Biochemist: The target is a DUF1805 domain-containing protein from a Lentisphaerota bacterium, possibly just one domain of it.

Target sequence: MEIITVGGKQFTSYRIPFSGCNLLFISGETGALGCGYFSLEAANKFGHALAIVSGVNSFHDMMSAEVKACSEKAVEMGVTVGMSGAEALLKMN

Starting nanobody: EVQLVESGGGLVQAGESLRLSCAASGSLSNPVSMGWYRQPPGKQREGVAAIFRDGETIYAESVKGRFAISKANAKNTVYLQMNSLRPEDTAVYYCKVALRGTTYWGQGTQVTVSS

A model of the two together, with the target as the first chain:
């Protein structure tokens, strides 16, 4: 677990190594950025803001990658497919 | 198609500075992100710095306060100012641009920092 800063805001970042890869998650107060292992189904069911990036192996990758999918709540907060992970984090928080 | 060409690498002494440039040879309209990765000898490639569409930046902890990323949108160019260089900064530095679902990589430029 480590703290990263984007746009002057702090986010709590989690890395779970397994099977030679990393499961990655960056959490803000009101929304989060997840790697391709996370599903939007639960986020949509519970009204959570979540954006997904894929092909990532570090938090730097996560922030620089393009959002591939996002929850309905994330869309309401201004997240769109194709924006950077960093921009999505700021939009959701 | 977009091609990225890095320049500005070389051999320097510890404590000196270098400025890397990455120019795009093609249409580069409003990239999602632009940045630098590096691959030290015998290690995996790692992120160094990125600058986003809105001008926000991120840095690897190991370079924070020493390196500065910037861009010139009119020139389709991203820069990396590297100050207070250390031997551990020795690596091949790669430019990366993410644009409309595609990631473009440069060929890399060698930076060698001797003590």

Structural biologist: Nothing here has been made or assayed, so every structure and every effect on binding is a prediction.

Biochemist: Numbering straight along each chain, the first round is L99Y in the nanobody's CDR3. What happens?

Structural biologist: Predicted binding is essentially unchanged. L99 only grazes the target's E66, whereas Y99 hydrogen-bonds to it through the backbone, which needs no particular side chain. Meanwhile, the binder's E56 loses its packing against target G7. The starting design remains the running best.

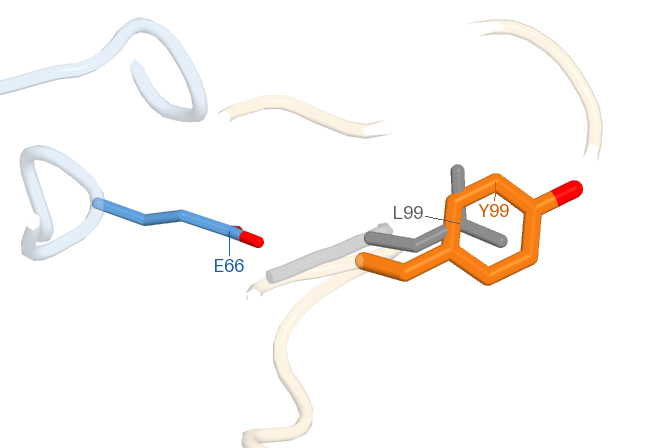
L99Y beside target E66, with the old side chain in gray, the new one in orange and target residues in blue. The close-ups each come from a single predicted structure, whose polar contacts are dashed; the text goes by what most predictions agree on, which may be fewer bonds.

Biochemist: What about D54R, in CDR2?

Structural biologist: The modelled interface improves, and D54R joins the running best. The contacts don't explain why. D54 has no stable partner on the target, and R54 lies near the target's K91, a like charge that should, if anything, repel it.

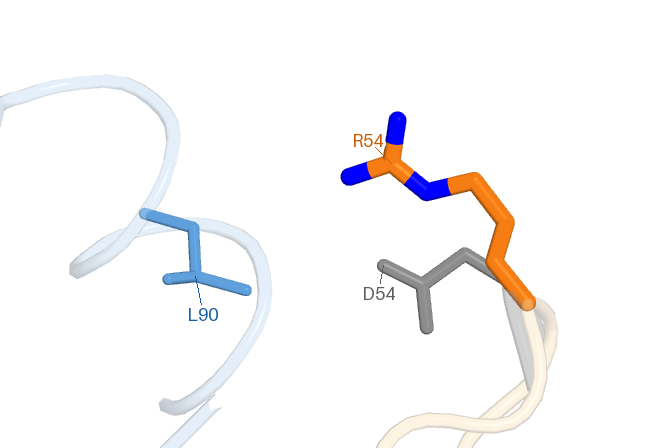
D54R with target L90.

Biochemist: With R54 in place, how does V32Q in CDR1 fare?

Structural biologist: It is predicted to impair binding and is dropped. V32 packs against the target's E66 and S84. Glutamine trades that for a hydrogen bond to the backbone of target G82, and the neighboring binder residue S33 loses its bond to the backbone of target S64. A compact, nonpolar side chain seems to suit this spot better than a longer polar one.

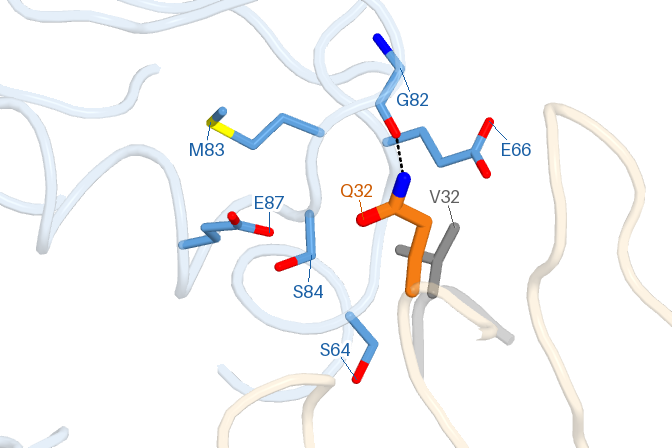
V32Q among target residues including S64, E66, G82 and S84.

Biochemist: And G101S in CDR3?

Structural biologist: The swap is computed to be neutral, so glycine stays. Both residues use their backbone to hydrogen-bond with target E66. Elsewhere in the binder, R53 gains a hydrogen bond to the backbone of target G82, while R100 packs against G82 and forms a salt bridge with E66. Those additions bring no overall advantage here.

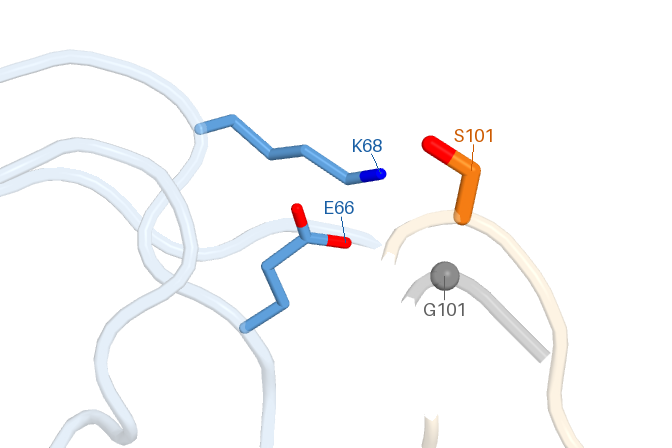
G101S with target E66 and K68.

Biochemist: What does A50L do in CDR2?

Structural biologist: It gives a far poorer predicted binder and is discarded. A50 lightly brushes the target's H60 and S64, but with leucine the nanobody has no reliable placement on the target. There may be room for little more than a methyl group, though without a trustworthy structure that is only an inference.

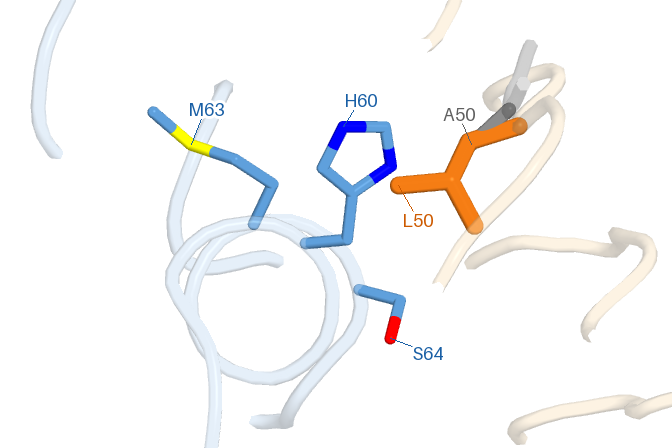
A50L near target H60, M63 and S64.

Biochemist: Staying in CDR2, what comes of I58F?

Structural biologist: This swap is computed to be favorable, and the running best becomes D54R/I58F. I58 rests against the target's V6, H60 and M63. Phenylalanine keeps those partners and also reaches I4, although the binder's F52 stops packing against target S64. The broad aromatic ring probably covers this largely nonpolar patch more fully than isoleucine can.

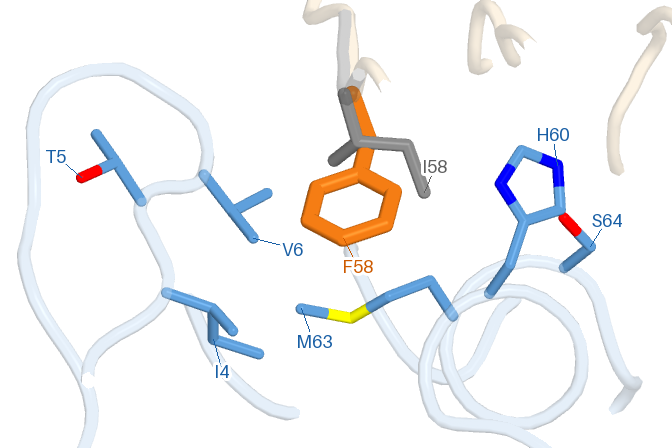
I58F with target residues including I4, V6, H60 and M63.

Biochemist: How about E56I in the same loop?

Structural biologist: The modelled interface holds about level, and E56 is retained. Glutamate packs against the target's G7 and L90, while isoleucine keeps only L90. The binder's F52 regains its contact with target S64, but S33 loses both its packing and its hydrogen bond there. Since an uncharged residue does about as well, the negative charge at 56 appears dispensable.

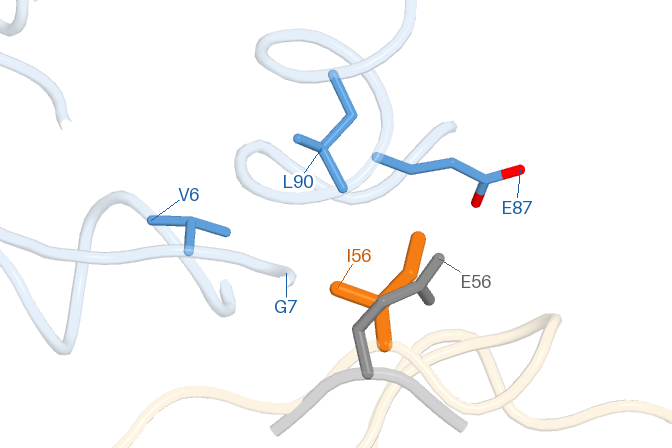
E56I with target V6, G7, E87 and L90.

Biochemist: What is the effect of S29D in CDR1?

Structural biologist: It makes no appreciable difference to predicted binding. Neither serine nor aspartate holds a lasting contact with the target, so the added charge has no evident partner. The running best keeps S29.

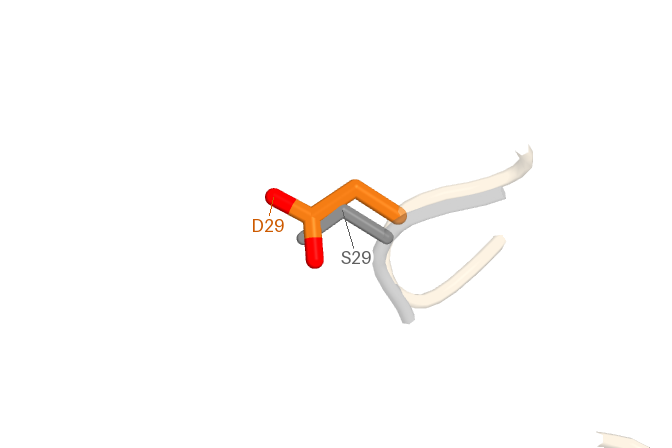
S29D, with no target residue near enough to be drawn.

Biochemist: Back in CDR2, what happens with T57I?

Structural biologist: The modelled interface deteriorates sharply, and the swap is set aside. T57 only skims the target's V6 and G7, yet isoleucine leaves the binding arrangement uncertain. Both side chains branch at the beta carbon, so that feature alone is not enough. Threonine's hydroxyl or its smaller size may matter.

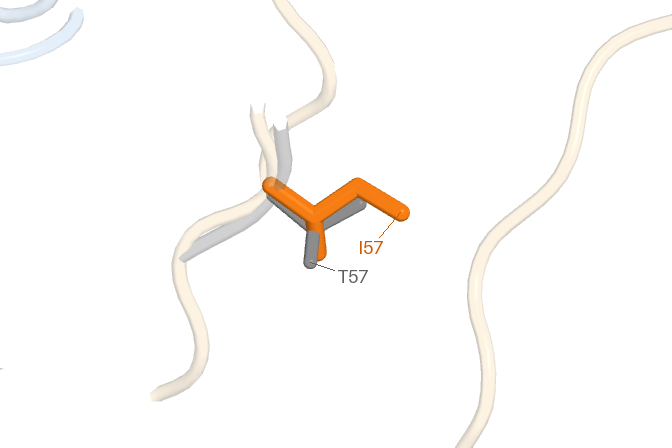
T57I, with no target residue within drawing range.

Biochemist: And T57L at that same position?

Structural biologist: It too is predicted to impair binding severely, so T57 stays. In place of threonine's faint contact with target V6 and G7, L57 makes a backbone-to-backbone hydrogen bond with G7, which does not account for the decline. Both replacements are larger and nonpolar, so threonine may be helping to hold CDR2 in a suitable shape.

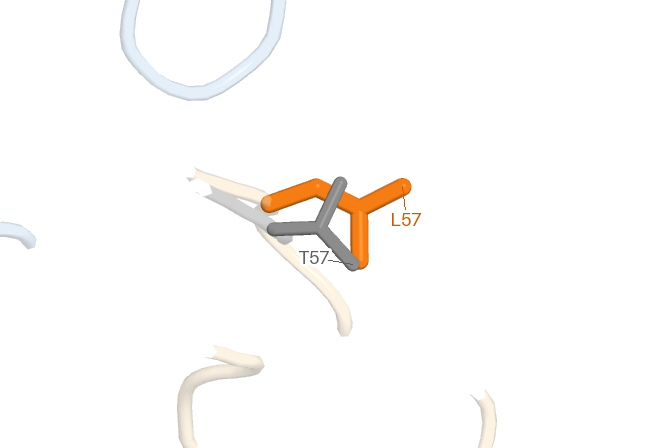
T57L, with no target residue close enough to appear.

Biochemist: How does the neighboring swap E56R turn out?

Structural biologist: The result is a much poorer predicted binder, and it is not kept. E56 lies against the target's G7 and L90, whereas the arginine variant finds no convincing position on the target. Isoleucine is tolerated, so simply losing the acid is an unlikely cause. Arginine's length could be the problem, or its positive charge in a loop that already carries R53 and R54.

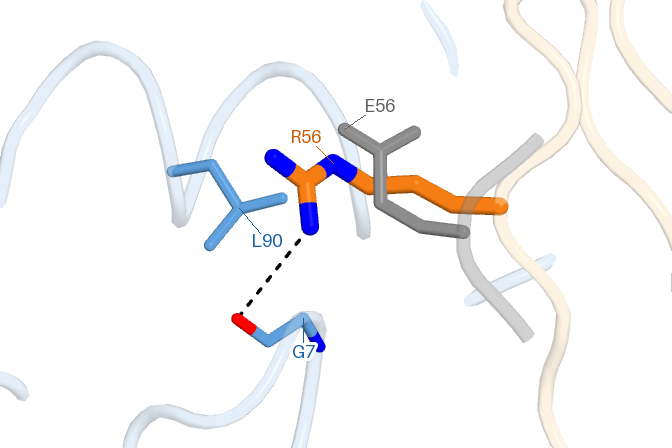
E56R with target G7 and L90.

Biochemist: What does L99Y do on the D54R/I58F background?

Structural biologist: Once again, predicted binding hardly moves. This time leucine and tyrosine alike make only glancing contact with target E66, and the earlier backbone hydrogen bond does not appear. Position 99 seems peripheral, and leucine remains.

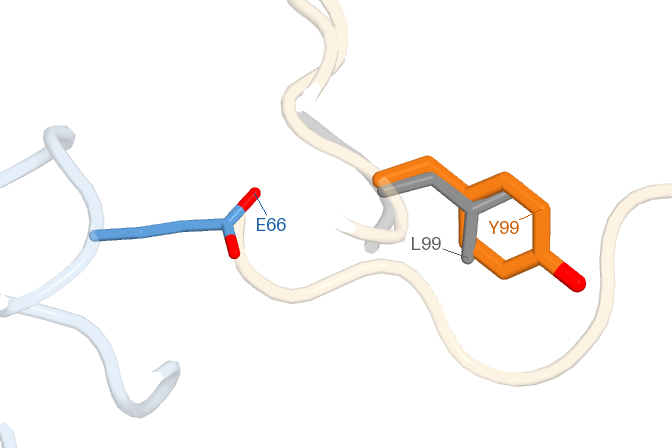
L99Y alongside target E66.

Biochemist: What about S33G in CDR1?

Structural biologist: That is computed to be unfavorable, so serine is kept. S33 packs against target S64 and hydrogen-bonds to its backbone. Glycine makes no persistent contact, and although the binder's F52 picks up packing on S64, that does not compensate. The lost serine contacts may be only part of the reason, because they also vanish with E56I at no clear cost. Glycine could additionally make the loop more flexible.

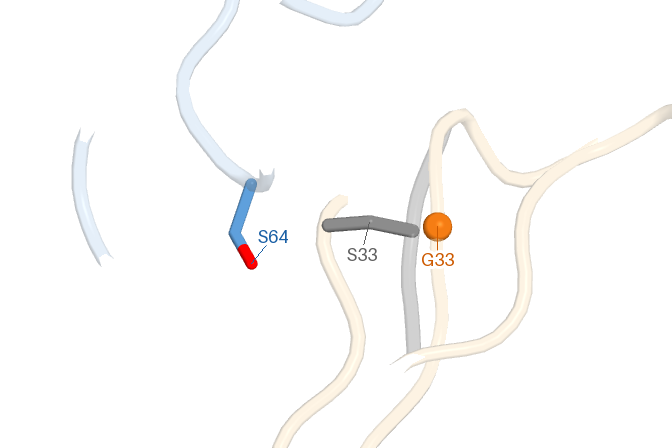
S33G with target S64.

Biochemist: And F52V in CDR2?

Structural biologist: It is predicted to improve binding, making F52V/D54R/I58F the running best. F52 packs against the target's M63, S84 and A86, while the smaller valine sits against S84 and E87.

Other binder residues change partners too. R53 gains a hydrogen bond to the backbone of target G82, and R54 now packs against target E87 and bonds to it through the backbone. In exchange, E56 lets go of target G7, and F58 of target I4. Removing the ring plausibly lets CDR2 settle closer to the helix carrying E87.

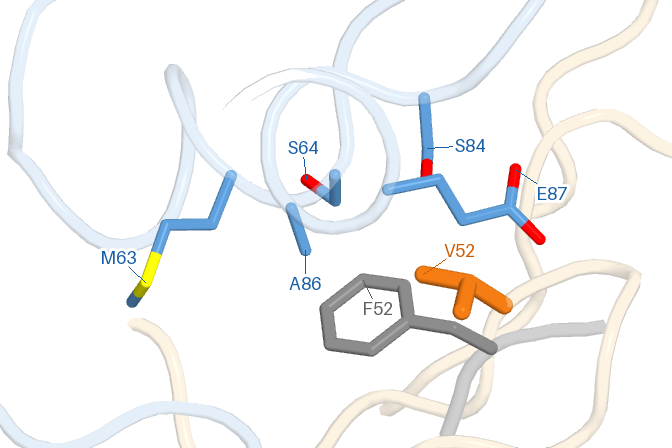
F52V with target M63, S64, S84, A86 and E87.

Biochemist: From that design, what does R100V do in CDR3?

Structural biologist: The modelled interface is neither better nor worse, and R100 stays. By now, arginine packs against the target's E66 and G82 and forms a salt bridge with E66. Valine preserves the packing but cannot pair with the charge, and the binder's K96 also loses a hydrogen bond to target S64. Those polar links seem to add little, perhaps because water competes well for the same groups.

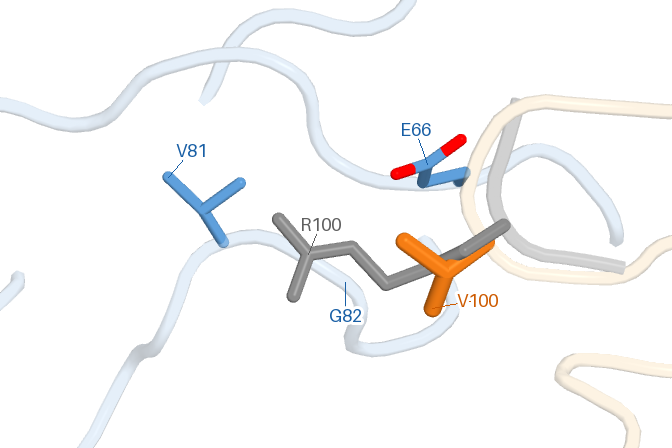
R100V with target E66, V81 and G82.

Biochemist: What comes of E56G in CDR2?

Structural biologist: The modelled interface deteriorates greatly, and the swap is left behind. E56 packs against target L90, but glycine has no side chain to do so. The binder's V52 also loses its packing on target E87. R54 gains a salt bridge with E87 and moves away from the like charge of target K91, yet gives up its backbone hydrogen bond to E87.

So charge pairing that looks better does not rescue the design. Taken with the isoleucine and arginine results, this suggests that position 56 needs a medium-sized side chain to rest on L90 and steady the loop.

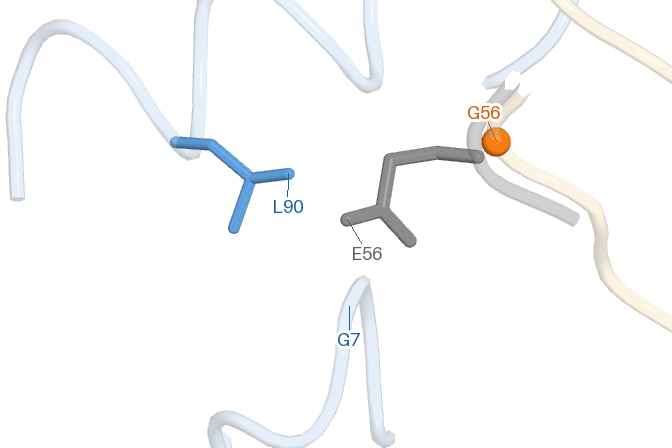
E56G with target G7 and L90.

Biochemist: How does V32I fare in CDR1?

Structural biologist: It is about an equal predicted binder, so valine is retained. Isoleucine keeps valine's packing against the target's E66 and S84 and extends to G82, while the binder's R53 loses its hydrogen bond to the G82 backbone. Set beside V32Q, this suggests that a little extra bulk is acceptable if the side chain stays branched and nonpolar.

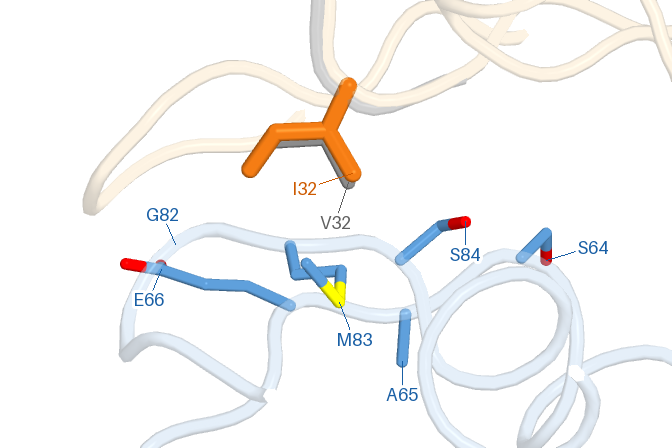
V32I among target residues including E66, G82 and S84.

Biochemist: And F58E in CDR2?

Structural biologist: It is computed to be strongly unfavorable, and F58 stays. The ring packs against the target's H60, M63, S64 and A86, but with glutamate no dependable complex emerges. Losing that nonpolar cover and placing a charge against methionine and alanine is probably costly, which fits the earlier preference for phenylalanine over isoleucine.

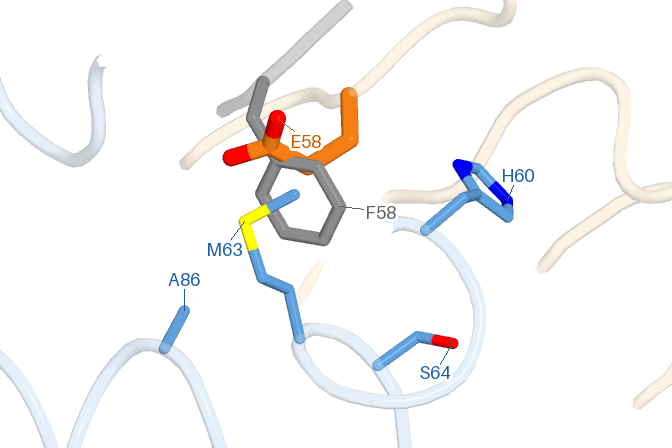
F58E with target H60, M63, S64 and A86.

Biochemist: Which design comes out best overall?

Structural biologist: The one carrying F52V/D54R/I58F, all in CDR2. It is a far better predicted binder than the starting nanobody, and its interface is modelled with confidence.

Final sequence: EVQLVESGGGLVQAGESLRLSCAASGSLSNPVSMGWYRQPPGKQREGVAAIVRRGETFYAESVKGRFAISKANAKNTVYLQMNSLRPEDTAVYYCKVALRGTTYWGQGTQVTVSS

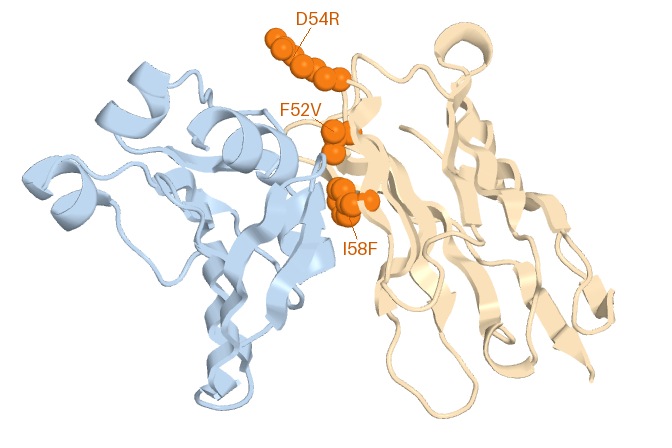
The whole final complex, with the target in pale blue, the binder in pale orange and the side chains that differ from the start as orange spheres.

Biochemist: So what does this target want from a binder?

Structural biologist: The predictions favor well-sized packing side chains in CDR2. That means an aromatic ring at 58 over the target's H60, M63, S64 and A86, a compact valine at 52 against S84 and E87, and a medium-sized residue such as glutamate or isoleucine at 56 against L90. Arginine is preferred to aspartate at 54 and ends up against target E87, though its advantage appears before that contact does.

In CDR1, they favor valine or isoleucine at 32, against target E66 and S84, and serine at 33, beside target S64. The framework's Y37 packs on target H60 and hydrogen-bonds to D61 in both the starting and final designs, but no swap tests its importance. Binder positions 29, 99, 100 and 101 tolerate the replacements tried.

The predictions argue against glutamine at 32, glycine at 33 or 56, arginine at 56 and glutamate at 58. They also disfavor larger nonpolar residues in place of A50 and T57, even though those two hardly touch the target. A new hydrogen bond or salt bridge is no guarantee of better predicted binding here, where the fit of the side chains appears to matter more.